# A nanobody against a nuclear transport factor 2 family protein

The target is a nuclear transport factor 2 family protein from Weeksellaceae, possibly just one domain of it.

Target sequence: MKTILNTLLLIILNFTGTFNAQKTPLDTLNYLKQFEINKAQYINKPLSILLNNMTAIKPKTHWGDSNPNNKNAVVSTMFNFCEKYYTFNNAITMRITWDISFPRSEVEFPQNNNNFYYTNEEKLFYQDKIVKDISVYRR

Starting nanobody: QVQLVESGGGLVQVGGSLRLSCVVSGSTFSNNSVGWYRQAPGKRREMVADIFVTGYIFYAGSVKGRFTISRDNAKKTSYLQMNNVKPEDTGVYYCRLFVGGDYWGQGTQVTVSS

Structure prediction before any mutation:
Amino acid sequence: MKTILNTLLLIILNFTGTFNAQKTPLDTLNYLKQFEINKAQYINKPLSILLNNMTAIKPKTHWGDSNPNNKNAVVSTMFNFCEKYYTFNNAITMRITWDISFPRSEVEFPQNNNNFYYTNEEKLFYQDKIVKDISVYRR
Amino acid sequence: QVQLVESGGGLVQVGGSLRLSCVVSGSTFSNNSVGWYRQAPGKRREMVADIFVTGYIFYAGSVKGRFTISRDNAKKTSYLQMNNVKPEDTGVYYCRLFVGGDYWGQGTQVTVSS
Repeated sequence: MKTILNTLLLIILNFTGTFNAQKTPLDTLNYLKQFEINKAQYINKPLSILLNNMTAIKPKTHWGDSNPNNKNAVVSTMFNFCEKYYTFNNAITMRITWDISFPRSEVEFPQNNNNFYYTNEEKLFYQDKIVKDISVYRR
Repeated sequence: QVQLVESGGGLVQVGGSLRLSCVVSGSTFSNNSVGWYRQAPGKRREMVADIFVTGYIFYAGSVKGRFTISRDNAKKTSYLQMNNVKPEDTGVYYCRLFVGGDYWGQGTQVTVSS
């Protein structure tokens, strides 16, 4: 698969505007990384401001995370992104750390009903929550 | 107060070219990523191209290879060069400044005629 990946990179690099040849898992990671790099523009602001700037790629699923010593408080949410053309097995994740944690029970019913998919109900739930930190990674 | 003014829209023949400009005032500009968006009648506004402060550029698949986004920080201006235009490129084109909120221009109409 390294040869196929190298061939795809060469094809992309041979086009004028190589950074924008195709939407791939690498393009998704690089796009989301821009918001981590510029996180100062989004910290201490509602999540809606970040997501309104991220128009090219939307979250697919969401997973609450808690500190080990308080499992009922969601301190951060991992938003996963799946790409149809991905060449890697690992999910690309944007982790949002919340300024104020919230009870897990507040998200649990919509989350279970929607099978962890990010729907309009999840958008309404998260949109006004204040962002403390943004991290973007691939496993 | 941040203001964005688009210009350069108009009527263009299929396969032709057009260059849009967005002049920004009231911000440093060089510290902000800039995007171009468009809206056709009856459709949702869609991203066309983003240029980030890092220099990273992201294009919509429908415009890759035909459109080029650029910026001139000294003139506080972003450009969208539209080449080989198609009828589906018809719409109102907006520039957007990424400053932790939404700043949009008034839009400039592009009409592609066959």

The site is largely helical, running from target D27 to N53, with target K23 and T55 to I57 in adjoining loops. Nanobody numbering is sequential along the chain. Every structure and binding outcome here is computed, not measured.

Each candidate is compared with the parent sequence, meaning the best design so far.

## The CDR2 and CDR3 contact surface

Problem: Binder F58 packs against target K23, Y31 and A56, while binder V99 and G101 only graze the target. Would F58->V/V99->Q/G101->T be predicted to bind better or worse?

Solution: Far worse, with no reliable pose. Losing the ring at 58 may matter, but three simultaneous replacements obscure the cause.

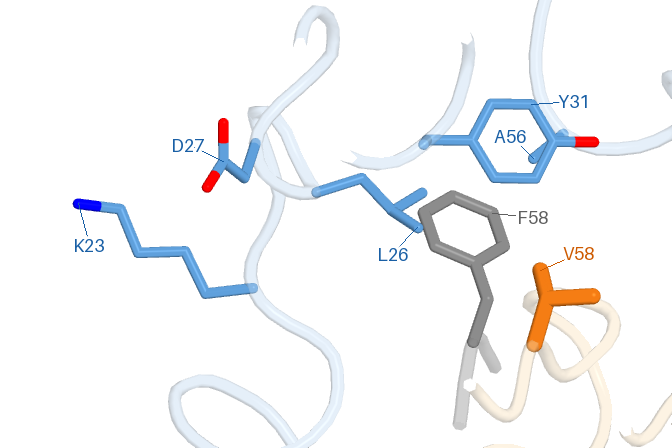
F58->V near target K23, Y31 and A56, with the old side chain gray, the new one orange and target residues blue. Each close-up shows one of several predicted models, with close polar atoms joined by dashes; the description keeps to bonds found in a majority of the models.

Problem: Binder V99 brushes target Q41 and K45. With V99->D alone, would the modelled grip be firmer?

Solution: No, much looser, and the binder finds no settled position. Such light contacts explain little, though a charge may be costly to shield from water here.

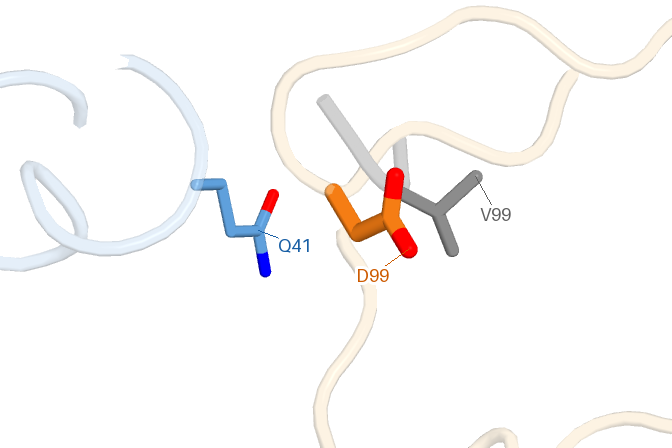
V99->D beside target Q41.

Problem: Binder Y56 rests on target N30 and Q34. What is the predicted consequence of Y56->V?

Solution: Greatly reduced binding, without a dependable pose. Valine probably cannot cover the helix as a flat ring does.

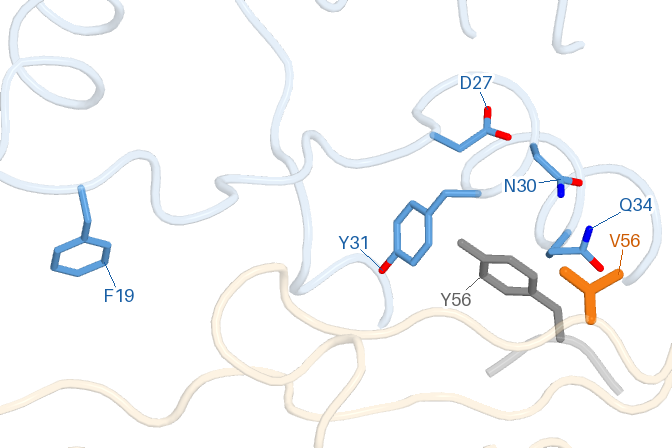
Y56->V near target N30, Y31 and Q34.

Problem: Binder F98 lies against target F35. Is it fair to expect F98->S to outperform the parent sequence?

Solution: No, it falls far behind in the prediction, and its placement is uncertain. Small, polar serine presumably leaves a hydrophobic patch uncovered.

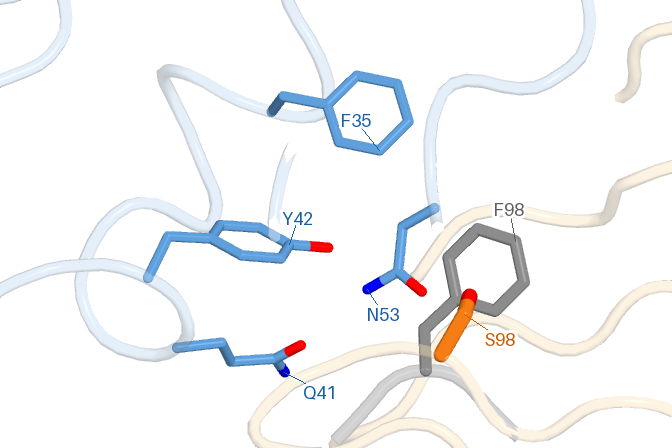
F98->S near target F35, Y42 and N53.

## The CDR2 rings and their neighbours

Problem: Binder Y56 and F58 cover target K23, N30, Y31, Q34 and A56, and binder G100 skims target Q41 and its surroundings. How does Y56->F/F58->Y/G100->Q look?

Solution: Promising: predicted binding improves, and this becomes the parent sequence. Binder F56 adds target Y31 to its contacts, while binder Y58 trades target K23 for D27 and I57. Binder Q100 hardly meets target Q41, but binder V99 now packs there; binder Y37 loses its packing on target T55. The rings may fit better, although no replacement earns individual credit.

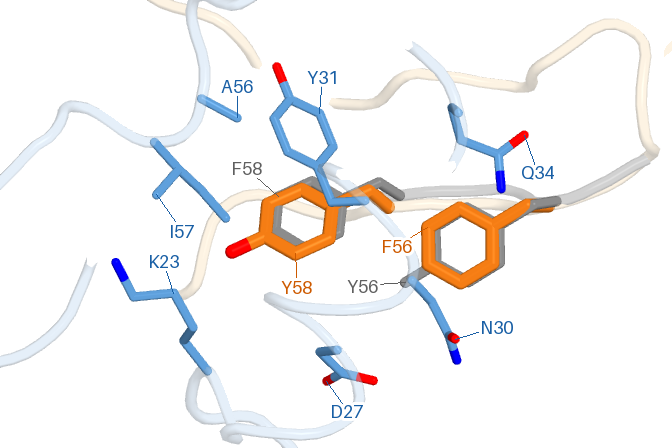
Y56->F/F58->Y near target D27, N30, Y31, Q34 and I57.

Problem: Binder F56 sits on target N30, Y31 and Q34. If the binder carried F56->H, would predicted binding strengthen?

Solution: No, it would weaken sharply, leaving no trustworthy pose. Histidine is smaller and more polar than phenylalanine or tyrosine, so being aromatic seems insufficient.

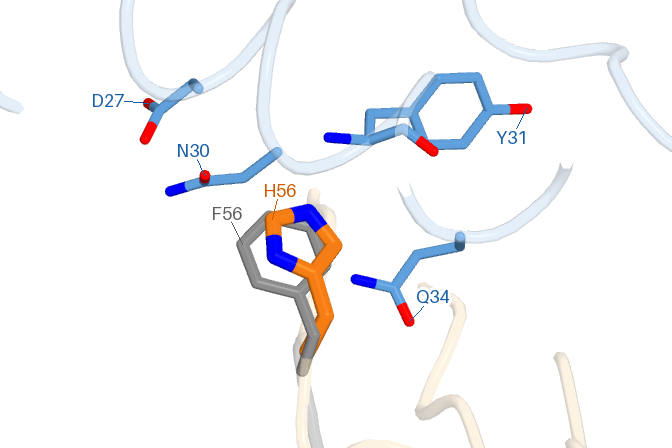
F56->H near target N30, Y31 and Q34.

Problem: Besides that F56 patch, binder R96 hydrogen bonds to target N53 and the backbone of target N52, and binder F98 now packs on target N53. Would F56->R/R96->Q/F98->E bind better or worse?

Solution: Far worse in the model, with no clear docking position. Two rings become charged side chains and a hydrogen bond donor shortens; any of these could be responsible.

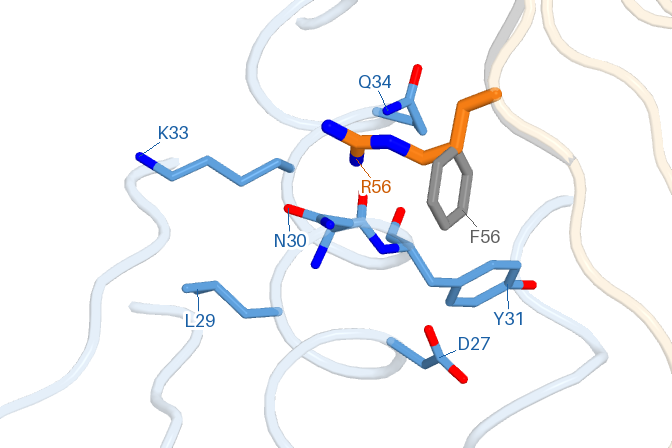
F56->R near target D27, N30, Y31 and Q34.

Problem: Binder D50 makes only glancing contact with target Y31. With D50->N, would the binder hold on more firmly?

Solution: No, far less firmly by prediction, and the pose becomes unreliable. The contacts do not explain this; perhaps the charge helps organise the binder itself.

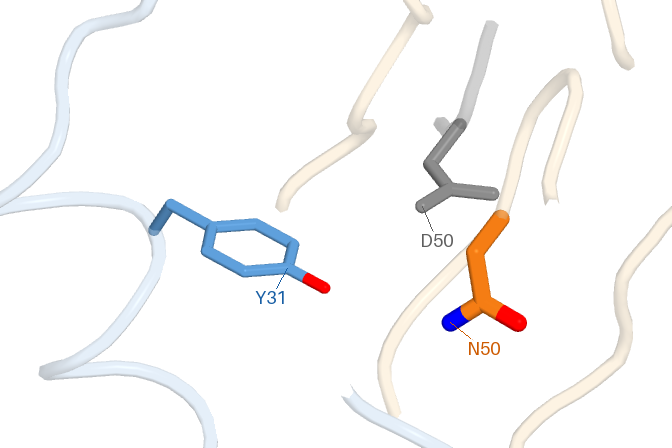
D50->N beside target Y31.

Problem: Binder V53 just reaches target N38. What does V53->Q do to computed binding?

Solution: It enhances it, and the candidate becomes the parent sequence. Binder Q53 hydrogen bonds to target N38, plausibly because its longer side chain brings one amide to another. Binder Y37, V99 and Q100 also gain packing on target T55, N38 and Q41, respectively.

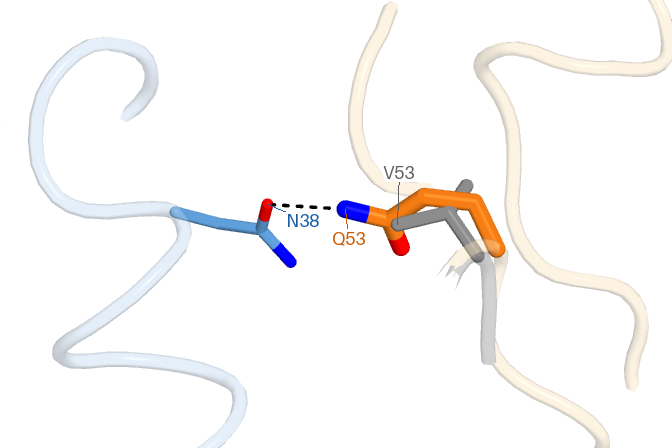
V53->Q beside target N38.

## CDR3 and the surrounding loops

Problem: Binder S33 has no steady target contact, binder V99 packs on target N38 and Q41, and binder D102 grazes target N53. Should S33->I/V99->D/D102->T outperform the parent sequence?

Solution: No, it is predicted to underperform badly, in a shifted pose. Binder I33 and D99 make only faint contacts, and T102 none that lasts. Binder N31 and F98 gain contacts around target Q41, but binder R96 loses its bond to target N52, and binder Y58 and Q100 lose some packing. V99->D is a suspect, having fared poorly alone.

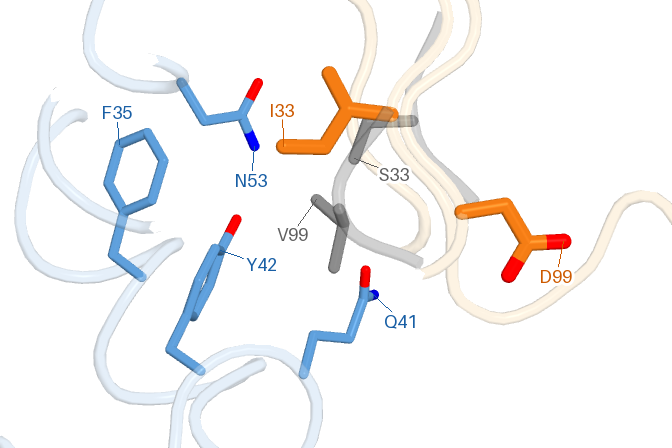
S33->I/V99->D near target F35, Q41 and Y42.

Problem: Binder R96 hydrogen bonds to target N53 and the N52 backbone. How does R96->Y look?

Solution: Poor: predicted binding deteriorates severely, and no convincing pose emerges. A rigid ring probably cannot reproduce arginine's flexible reach and multiple donors.

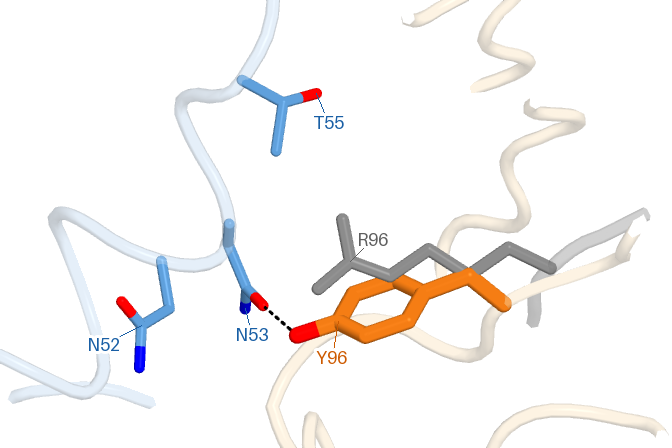
R96->Y near target N52, N53 and T55.

Problem: Binder F52 packs on target Y31, Q34 and F35, binder T54 hydrogen bonds to target Q34, and binder F98 rests on target N53. Would F52->P/T54->D/F98->T strengthen binding?

Solution: No, modelled binding weakens greatly and the placement is doubtful. Two rings disappear and proline may distort CDR2, but these effects cannot be separated.

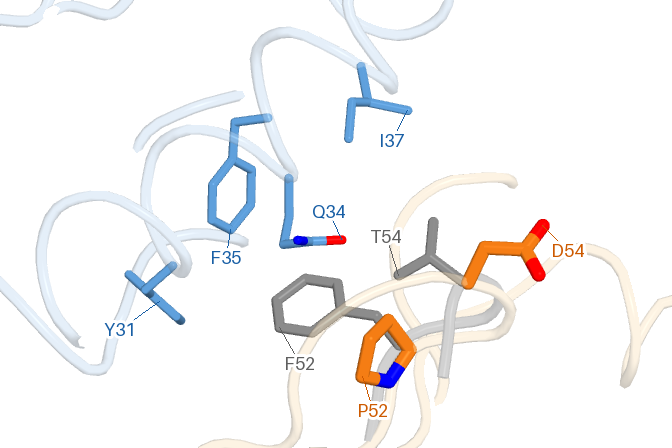
F52->P/T54->D near target Y31, Q34, F35 and I37.

Problem: Binder Q100 leans on target Q41. Would Q100->H be predicted to bind better or worse?

Solution: Better, so it becomes the parent sequence. Binder H100 keeps the packing and adds a hydrogen bond to target Q41. A flat, polar ring seems well suited to doing both against an amide.

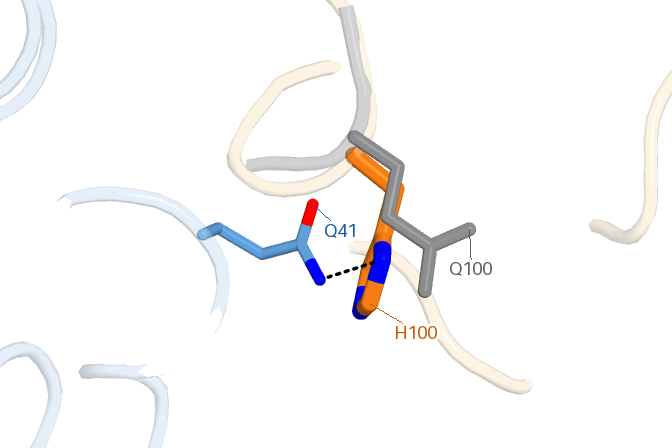
Q100->H beside target Q41.

Problem: Binder D50 brushes target Y31, binder Y58 covers target D27, Y31, A56 and I57, and binder R96 bonds to the target N52 backbone. With D50->Y/Y58->K/R96->N, would the grip be firmer?

Solution: No, the predicted grip is much weaker, with no stable arrangement. Lysine might seem a match for target D27, but it gives up broad packing, and the other two positions have already proved sensitive alone.

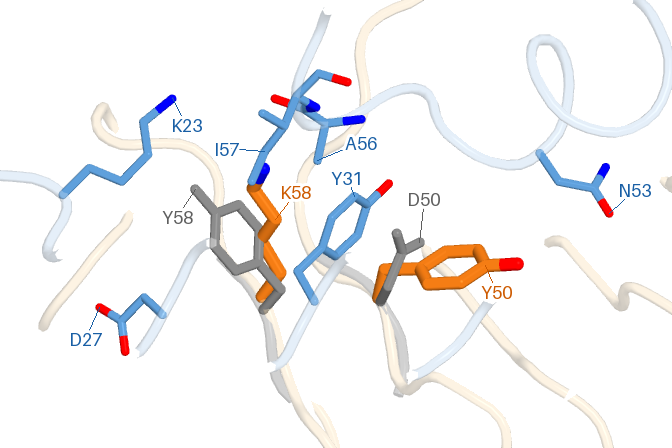
D50->Y/Y58->K near target D27, Y31, A56 and I57.

Problem: Binder F52 and F56 together cover target N30, Y31, Q34 and F35. Binder V99 packs on target N38 and Q41, and its backbone bonds to target N53. What follows from F52->E/F56->W/V99->I?

Solution: Predicted binding drops steeply, without a credible pose. Glutamate against the target's aromatic residues is a likely cause, though the added bulk at 56 and 99 could contribute.

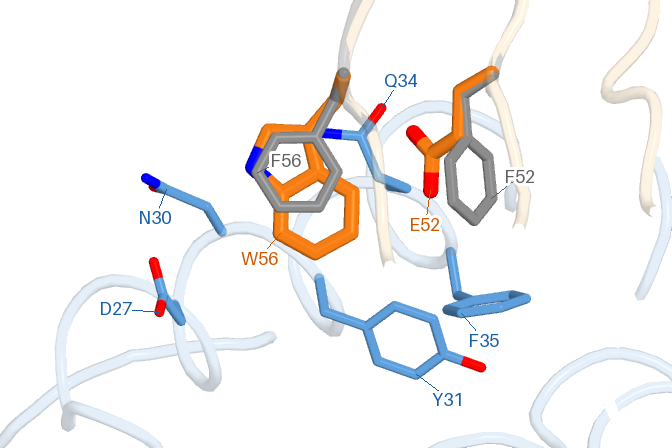
F52->E/F56->W near target N30, Y31, Q34 and F35.

## The whole interface

The best design carries V53->Q/Y56->F/F58->Y/G100->H. It is predicted to bind far better than the start, with a confidently modelled interface.

Final nanobody: QVQLVESGGGLVQVGGSLRLSCVVSGSTFSNNSVGWYRQAPGKRREMVADIFQTGFIYYAGSVKGRFTISRDNAKKTSYLQMNNVKPEDTGVYYCRLFVHGDYWGQGTQVTVSS

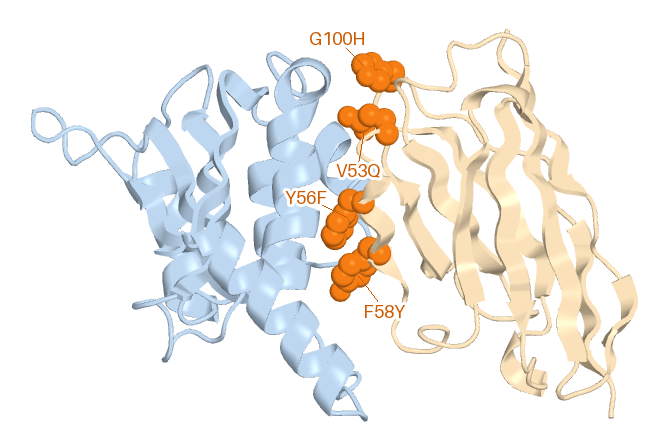
The final complex, with the target pale blue, the binder pale orange and side chains that differ from the start as orange spheres.

The predictions favor aromatic cover around target Y31, supplied by binder F52, F56 and Y58, although F52 was never replaced alone. They also favor polar partners for the target's amides: binder Q53 for target N38, H100 for target Q41, T54 for target Q34, and R96 for the target N52 backbone. Binder F98 and V99 add nonpolar packing against target N53, N38 and Q41. In the framework, binder Y37 hydrogen bonds to target T55, M47 packs on target A56, and K64 forms a salt bridge with target D27.

The predictions argue against valine or histidine at binder 56, serine at 98, aspartate at 99, tyrosine at 96, and even the modest change from aspartate to asparagine at 50. Overall, they favor keeping the hydrophobic rings and adding hydrogen bonds around them.